# Side-chain changes in a minibinder against the 3-isopropylmalate dehydratase small subunit

The starting design was an 83-residue helical minibinder that lay against the small subunit of 3-isopropylmalate dehydratase from Pseudomonadota, mainly through its third and fourth helices. All structures and binding outcomes here were computed by a model, and none was measured.

Target sequence: MDPFIRIEGRAYPLGRPNIDTDTIIAAKWLKTISRKGLGKAAFETVRSEPGNVFNDPRFKDAPIIIAGENFGCGSSREHAAWAMIDMGIRVIIAPSFSDIFAGNAFRNGILTVTLSEDQVNCLLRAAEQQPITVDLETCTIATPSDWYRFEIEPFRQDCLLKGFDEIAITLELDVTIAVYEAQRELDTPWIFRKVI

Starting binder sequence: GKYKKLEKKLKKKADEIVEFFRENPEYYKKPEVRKLISYYENGFATMIREMPDDSEENLRWLVMAYAYYIIKFEELLDKLQSQ

This is the structural model for those sequences.
């Protein structure tokens, strides 16, 4: 998972509530072994609709989706997060997310941002005309005319900013040493004390 | 495995630090202390909803989050004691 500090780009103004995981990636694609290519299949039924945002050249290769409430509802399949990553999505902005999807997104390096419905409606309108900047260090979303703060707890913020692998290496070193010392004390404590 | 014992040990340590802050009004009155405790407690409620089983992968995430917050709590305490 690649770390990021800020993303500037267009945002797909999807604006639709209750986008479930089947809408994100249809069940027929779940039997593919490869995560590569899931992005081409993402939102297949939405892409069949006239005037849909995913086929609109204004938003081609946008790294951001702005959705309605309860994004990622339905099944708990991680394939929805994989499809988002393969599609190039790094940020999803919505009034709410299903918990399982939010966890899958985070573990795959996607920032999920919760804003009020009024703020999301403002961003949907701005995204029609303008790029958006998402800054994870300052926890802000900006347009040329406005900006919003969002909340993220520090552990998640640092994992996304620095990349989970770097955080995991640092914490696992401390954790591995603590596990090793506890195990050695239980097995052969007198030997360990003498060596130290 | 190895993460189950470690998760319990780190949880106990993190909870003990929170209890220490709550028992000492000179620290607990400070907004930055209450905010960090809130992130710790709300963050784990969220992680349990997001990762409801005790697979090794989920336990690893919990262990890393506990370790992270222990470090942050100790840094905050050091800062407050040096003022």
């Amino acid at each position: 998972m690649d770390p990021f500090i800020r993303i500037e780009g267009r945002a797909y103004p999807l604006g639709r509530p209750n986008i479930d995981t089947d809408t994100i990636i249809a069940a027929k694609w779940l039997k593919t072994i490869s995560r590569k290519g899931l992005g081409k299949a993402a939102f297949e039924t939405v892409r069949s609709e006239p005037g849909n945002v995913f086929n609109d050249p204004r938003f081609k290769d946008a790294p951001i989706i702005i959705a309605g409430e309860n994004f990622g509802c339905g099944s708990s399949r991680e394939h929805a997060a994989w499809a988002m990553i393969d599609m190039g999505i790094r940020v999803i902005i919505a009034p709410s997310f299903s918990d399982i999807f939010a966890g899958n997104a985070f573990r795959n390096g996607i920032l999920t941002v919760t804003l009020s419905e009024d703020q999301v409606n403002c961003l949907l309108r701005a995204a029609e005309q303008q790029p958006i900047t998402v800054d994870l260090e300052t926890c802000t979303i900006a347009t040329p005319s406005d900006w919003y703060r969002f909340e993220i707890e520090p552990f998640r913020q640092d994992c996304l900013l620095k990349g989970f692998d770097e955080i995991a290496i640092t914490l696992e070193l401390d954790v591995t040493i603590a596990v090793y010392e506890a195990q050695r004390e239980l097995d052969t404590p007198w030997i360990f004390r003498k060596v130290i | 495995g190895k993460y189950k014992k470690l998760e319990k040990k780190l949880k106990k340590k993190a909870d003990e630090i929170v209890e220490f802050f709550r028992e000492n009004p000179e620290y607990y009155k400070k907004p930055e202390v209450r905010k960090l405790i809130s992130y710790y407690e709300n963050g784990f409620a969220t992680m349990i909803r997001e990762m409801p089983d005790d697979s090794e992968e989920n336990l690893r995430w919990l262990v890393m989050a506990y370790a992270y917050y222990i470090i942050k709590f100790e840094e905050l305490l050091d800062k407050l004691q040096s003022q």

On binder helix 4, Trp61, Met64, Ala65, Tyr68 and Tyr69 gathered around target Phe155. On helix 3, Arg49 and Glu50 formed salt bridges with target Asp99 and Arg156, respectively. Every change below was made in the binder.

## Trial 1. Glu50Ser/Tyr68Trp

Besides its salt bridge, Glu50 lay against target Asp99, Ala102 and Gly103. Tyr68 contacted target Pro154, Phe155 and Asp158. The pair was predicted to help binding and was carried forward.

In a shifted pose, Ser50 hydrogen-bonded to target Arg107. Trp68 kept a hydrogen bond to Asp158 and also reached target Leu171. Its larger ring may have covered more nonpolar surface, but neither change was tested alone.

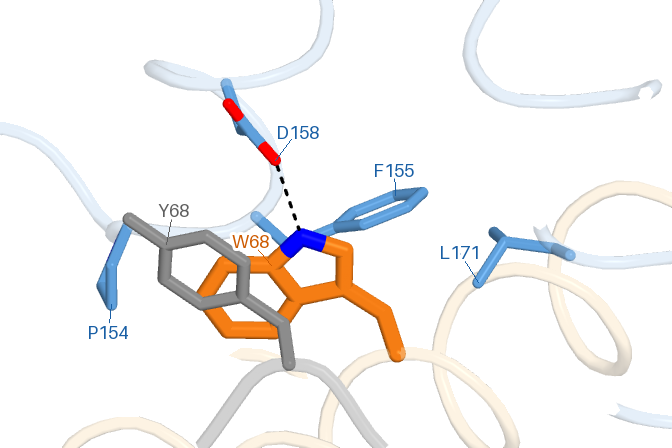
Tyr68Trp beside target Pro154, Phe155, Asp158 and Leu171, with the old side chain gray, the new one orange and target residues blue. Only one of the repeated predictions is pictured each time, with dashes for its possible hydrogen bonds; the discussion ignores those that don't recur across predictions.

## Trial 2. Arg49Tyr/Ala65Gly

Arg49 paired with target Asp99, and Ala65 rested on target Phe155. In silico, this looked like a large downgrade from the best design so far.

The variant could not be placed reliably. Tyrosine cannot form the salt bridge, and glycine removes a methyl contact and tends to destabilize helices, so either could have contributed.

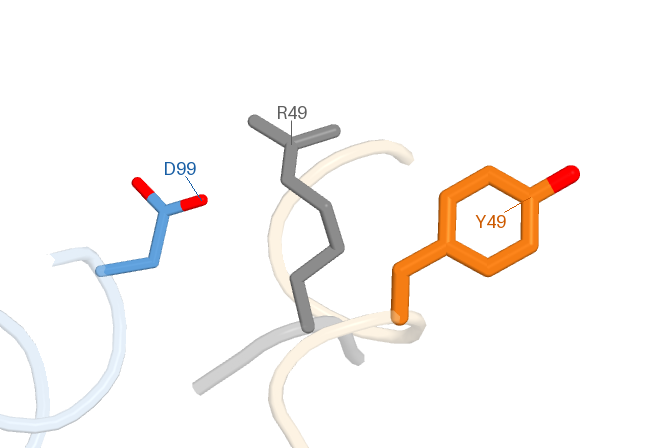
Arg49Tyr near target Asp99, laid onto the earlier design's pose.

## Trial 3. Lys35Arg/Trp68Leu

Lys35, on helix 3, had no persistent contact, whereas Trp68 touched target Pro154, Phe155, Asp158 and Leu171. The computed verdict was strongly unfavorable.

The binder sat differently, with Leu68 touching only Phe155 and Arg35 still unengaged. Losing a broad ring and its hydrogen-bond donor was the likelier cause.

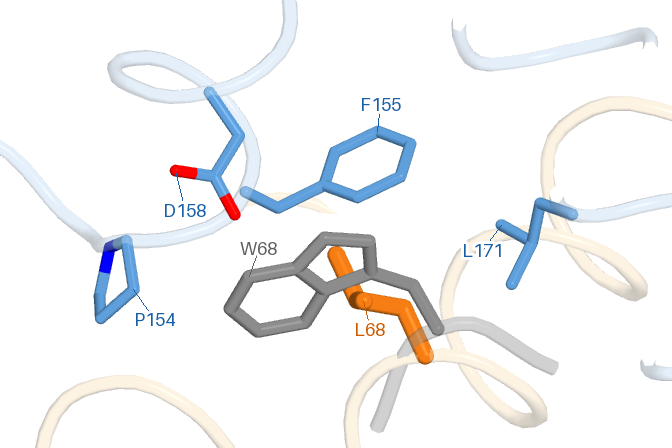
Trp68Leu with target Pro154, Phe155, Asp158 and Leu171.

## Trial 4. Lys9Arg/Glu74Leu

Neither Lys9 (helix 1) nor Glu74 (helix 4) consistently touched the target. The pair was neutral for predicted binding and was not kept.

Arg9 only grazed target Val179 and Gln183, and Leu74 found no partner, which probably left the interface much as it was.

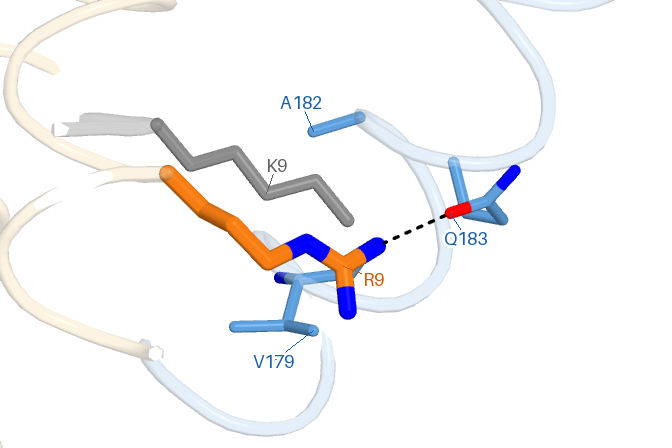
Lys9Arg near target Val179, Ala182 and Gln183.

## Trial 5. Ala65Pro/Leu77Val

Ala65 met target Phe155, while Leu77, farther along helix 4, had no regular contact. Modelled binding was severely impaired.

No dependable pose emerged. Proline lacks the amide hydrogen that a helix needs and probably distorted the main binding helix.

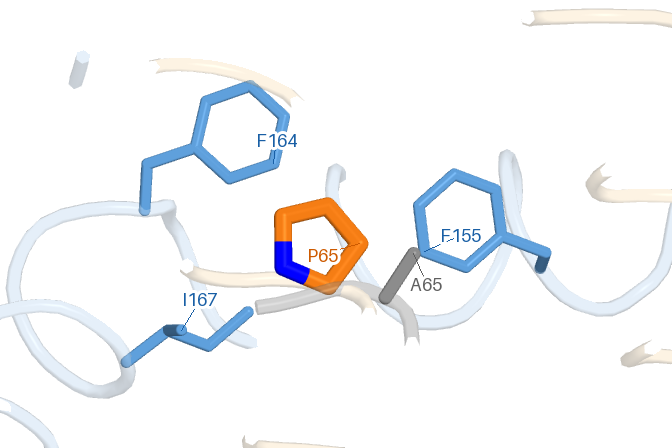
Ala65Pro near target Phe155, Phe164 and Ile167.

## Trial 6. Tyr66Leu/Ala67Lys

On helix 4, Tyr66 made no lasting contact and Ala67 brushed target Leu171 and Val175. The variant was predicted to bind better than the best design so far, and replaced it.

Lys67 formed a salt bridge with target Asp174, while Leu66 stayed uninvolved. As the pose shifted, binder Lys13 and Asp78 paired with target Glu181 and Arg184, respectively. The new charge pairs may have helped, although Leu66 could have acted through the fold.

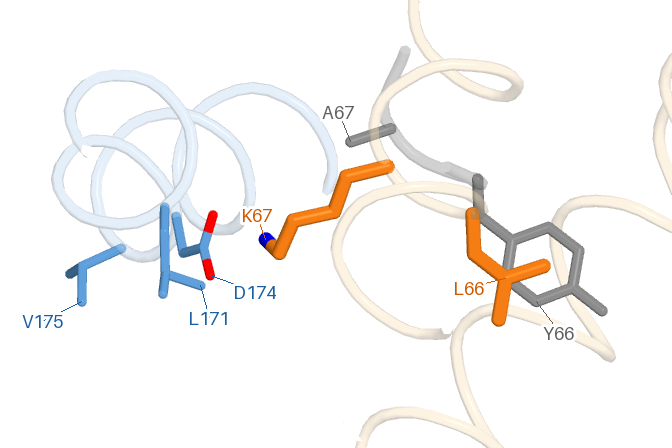
Ala67Lys and Tyr66Leu with target Leu171, Asp174 and Val175.

## Trial 7. Tyr39Val/Ile70Leu

Tyr39, on helix 3, lay against target Glu153 and Pro154, while Ile70 had no stable contact. The changes did not appreciably alter predicted binding and were dropped.

Val39 still reached Pro154, and Leu70 remained unengaged. The salt bridges from binder Lys13 and Lys67 disappeared, perhaps offset by a hydrogen bond from Ser50 to target Arg156.

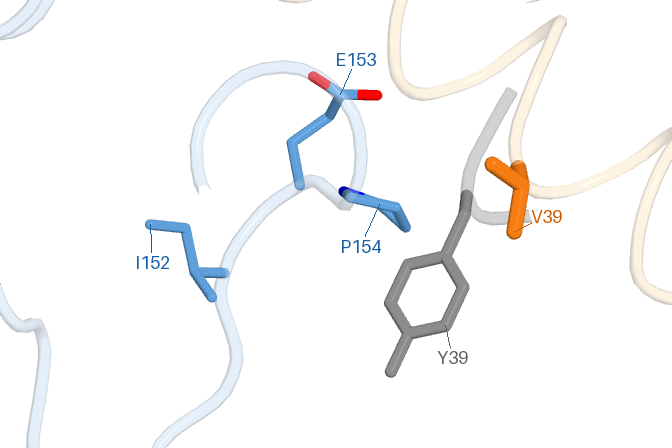
Tyr39Val beside target Ile152, Glu153 and Pro154.

## Trial 8. Lys13Glu/Glu74Gln

Lys13 and Glu74 formed salt bridges with target Glu181 and Arg184, respectively. In silico, replacing them made little difference, and the variant was not retained.

Both bridges vanished, as did those from binder Lys67 and Asp78. These peripheral pairs apparently contributed little, which weakened the charge-based explanation for trial 6.

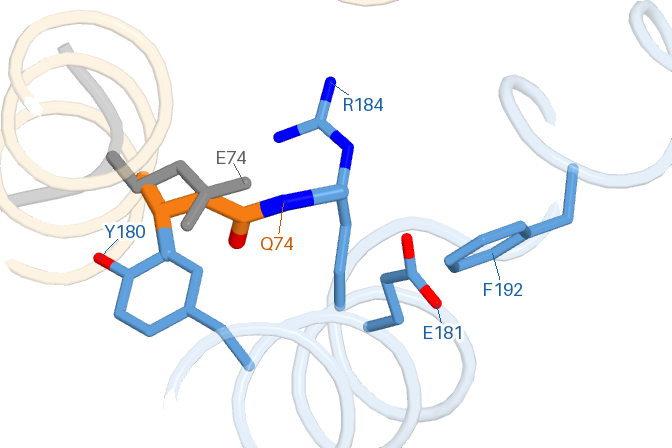
Glu74Gln near target Tyr180, Glu181, Arg184 and Phe192.

## Trial 9. Ser50Glu/Trp68Tyr

Ser50 made a backbone hydrogen bond with target Arg107, and Trp68 covered target Pro154, Phe155 and Asp158. The computed verdict on restoring both original residues was neutral, so the best design so far stood.

Glu50 regained its bridge to target Arg156, and Tyr68 hydrogen-bonded to Asp158 and the Pro154 backbone. The advantage seen in trial 1 may therefore have depended on the surrounding sequence.

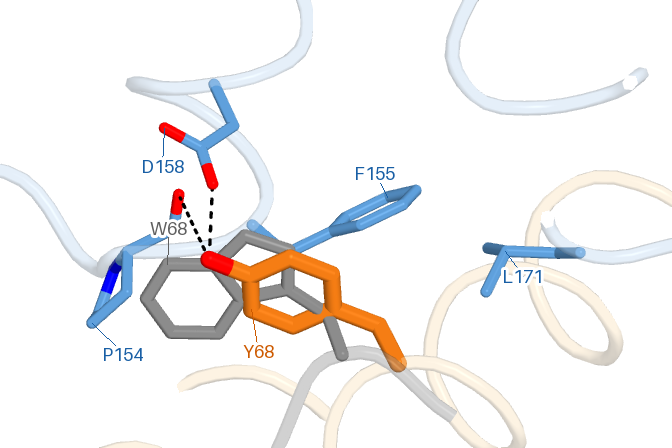
Trp68Tyr with target Pro154, Phe155, Asp158 and Leu171.

## Trial 10. Phe20Glu/Leu77Ile

Phe20 (helix 1) and Leu77 both leaned on Ile191 in a target loop. The pair was predicted to be neutral and was set aside.

Both replacements touched target Phe192 instead, suggesting an adaptable edge of the interface.

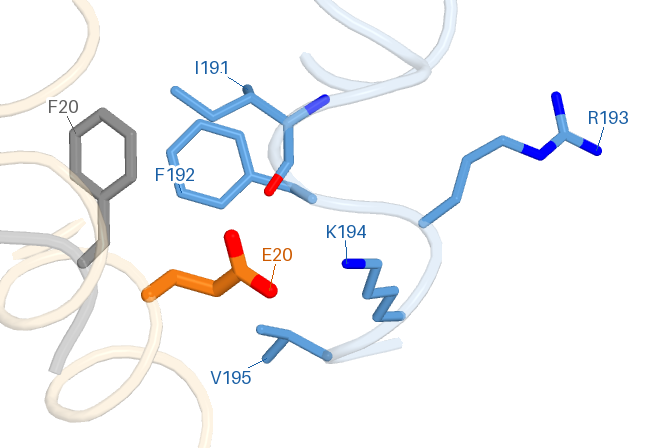
Phe20Glu beside target residues Ile191 to Val195.

## Trial 11. Ser50Glu/Ala65Phe

Ser50 had only its backbone hydrogen bond with target Arg107, and Ala65 touched target Phe155. Modelled binding was improved, and the variant became the best design so far.

Glu50 kept that bond, bridged to target Arg156 and contacted Asp99, Ala102 and Gly103. Phe65 met Phe155, plausibly burying more surface than alanine. The pose shifted and the Lys13 and Lys67 bridges were lost. The gain could not be assigned to either change alone.

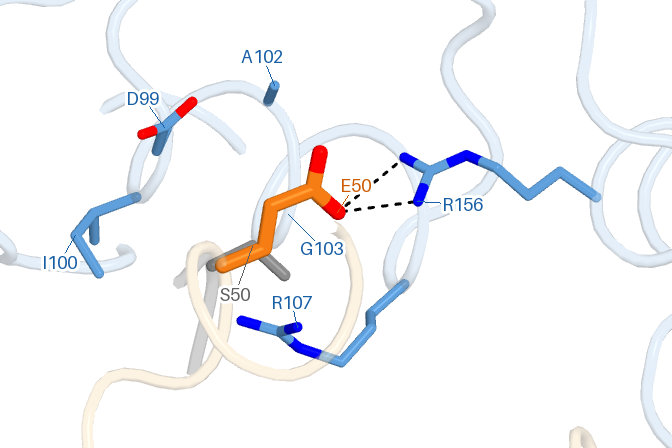
Ser50Glu among target Asp99, Ile100, Ala102, Gly103, Arg107 and Arg156.

## Trial 12. Lys13Ile/Trp68Tyr

Lys13 now lacked a steady partner, while Trp68 still covered target Pro154, Phe155 and Asp158. The variant was expected to bind about as well as the best design so far and was not adopted.

Ile13 reached target Tyr180. Tyr68 preserved the tryptophan's contacts, including the Asp158 hydrogen bond, suggesting that either aromatic donor suited this site.

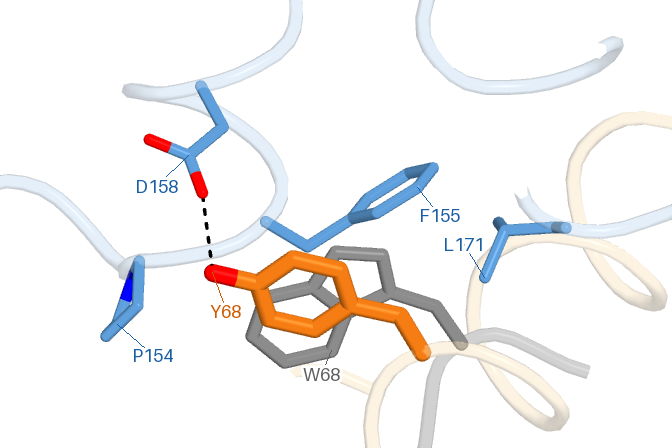
Trp68Tyr against target Pro154, Phe155, Asp158 and Leu171.

## Trial 13. Glu50Ile/Asp78Glu

Glu50 engaged target Asp99, Ala102, Gly103, Arg107 and Arg156, while Asp78 skimmed target Ile191 and Arg193. The pair was predicted to hurt binding.

Ile50 retained only Asp99 and Gly103, and Glu78 made no lasting contact. Isoleucine branches at its β-carbon, close to the backbone, and may have fitted poorly against the target helix.

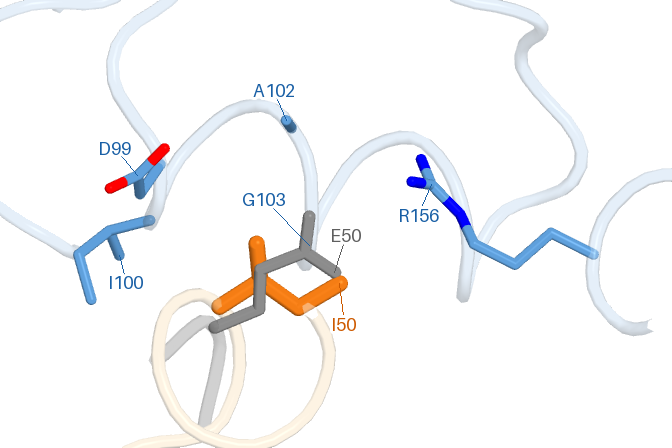
Glu50Ile near target Asp99, Ile100, Ala102, Gly103 and Arg156.

## Trial 14. Phe20Pro/Phe65Trp

Phe20 lightly touched target Trp190, and Phe65 sat against target Phe155. Computationally, this was a major downgrade.

The binding geometry was uncertain. Proline may have disrupted helix 1, or tryptophan may have been too bulky beside Phe155.

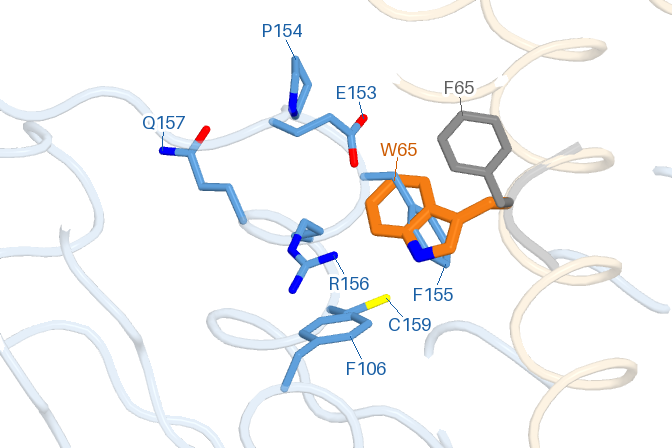
Phe65Trp near target Phe106, Pro154, Phe155 and Cys159, laid onto the earlier design's pose.

## Trial 15. Arg49Ser/Pro52Ala

Arg49 bridged to target Asp99, and Pro52, in a binder loop, grazed target Ile100 and Arg107. The predicted effect was neutral, and neither change was kept.

Ser49 still touched Asp99, while Ala52 brushed target Ser76 and Ile100. The salt bridge seemed dispensable, so its loss alone was unlikely to explain trial 2.

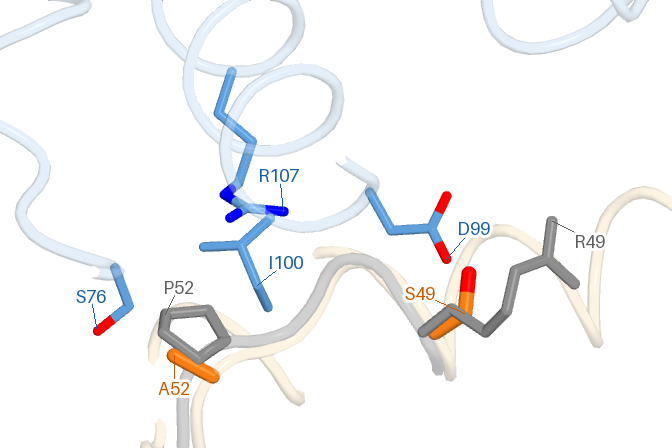
Arg49Ser and Pro52Ala with target Ser76, Asp99, Ile100 and Arg107.

## Trial 16. Glu50Met/Asp78Asn

Glu50 lay across target Ala102 and Gly103 and paired with Arg156, while Asp78 made only glancing contacts. The pair proved neutral in the model and was not carried forward.

Met50 lay along the same three residues and kept the backbone bond with target Arg107. Asn78 found no partner. A flexible, unbranched chain apparently compensated for the missing charge.

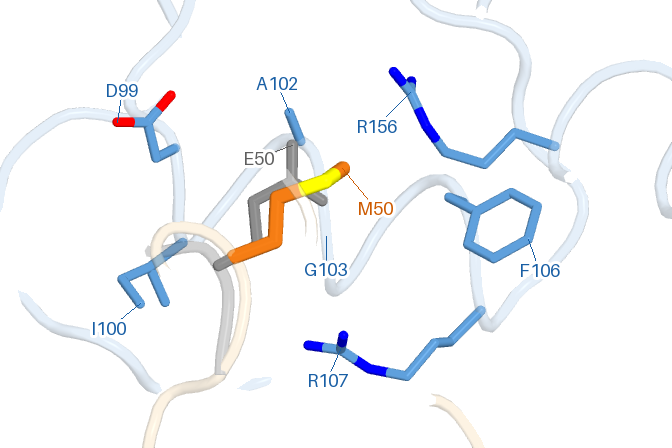
Glu50Met near target Ala102, Gly103, Arg107 and Arg156.

## Trial 17. Glu50Val/Tyr69Ile

Glu50 bridged to target Arg156, and Tyr69, on helix 4, hydrogen-bonded to target Glu153. Predicted binding was greatly impaired.

In a shifted pose, Val50 touched only target Asp99 and Ile100, Ile69 lost contact, and binder Trp68 no longer rested on Asp158. Both β-branching at position 50 and loss of the tyrosine probably contributed.

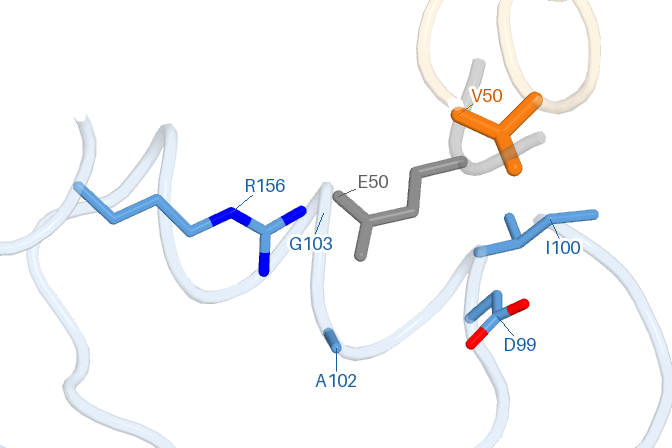
Glu50Val near target Asp99, Ile100, Ala102, Gly103 and Arg156.

## Trial 18. Glu50Ile/Asn58Ala

Glu50 spanned target Asp99, Ala102, Gly103, Arg107 and Arg156, while Asn58, on helix 4, just reached Arg107. The variant was predicted to bind worse than the best design so far.

Ile50 kept the Arg107 backbone bond but lost Ala102 and Arg156, and Ala58 made no steady contact. The agreement with trial 13, despite a different accompanying change, implicated isoleucine.

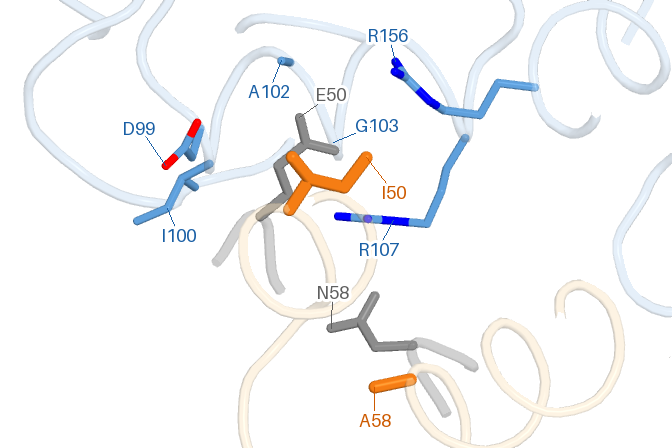
Glu50Ile and Asn58Ala near target Asp99, Gly103, Arg107 and Arg156.

## Final design and what the predictions favor

The best design overall came from trial 11. It carried Ala65Phe/Tyr66Leu/Ala67Lys/Tyr68Trp, with Glu50 restored, and was predicted to bind far better than the starting design, through a confidently modelled interface.

Final binder sequence: GKYKKLEKKLKKKADEIVEFFRENPEYYKKPEVRKLISYYENGFATMIREMPDDSEENLRWLVMFLKWYIIKFEELLDKLQSQ

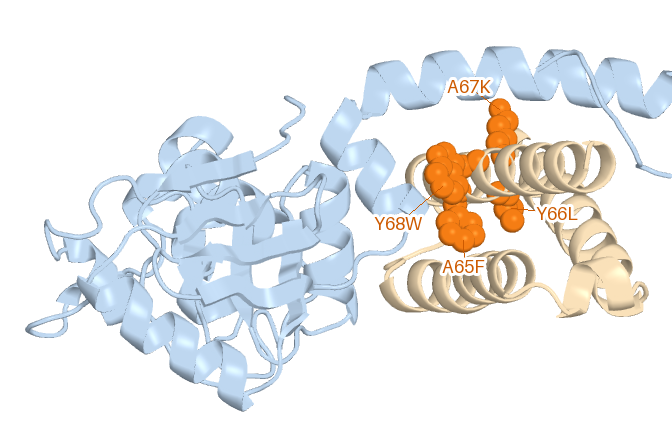
The final complex, with the target pale blue, the binder pale orange and side chains that differ from the start as orange spheres.

The predictions favored an intact helix 4 surrounding target Phe155 with large nonpolar side chains: Trp61 and Met64, which were never varied, along with Phe65 and Trp68. Position 68 suited an aromatic hydrogen-bond donor for target Asp158, either tryptophan or tyrosine. Alongside, Tyr69 hydrogen-bonded to target Glu153, and Lys67 lay against target Leu171 and Val175.

Against target Ala102 and Gly103, position 50 favored an unbranched side chain such as glutamate, methionine or serine. Salt bridges from positions 13, 49, 74 and 78 appeared optional.

Although all came from paired changes, the poorer predictions argued against isoleucine or valine at 50, leucine at 68, isoleucine at 69, glycine or tryptophan at 65, and proline within a helix.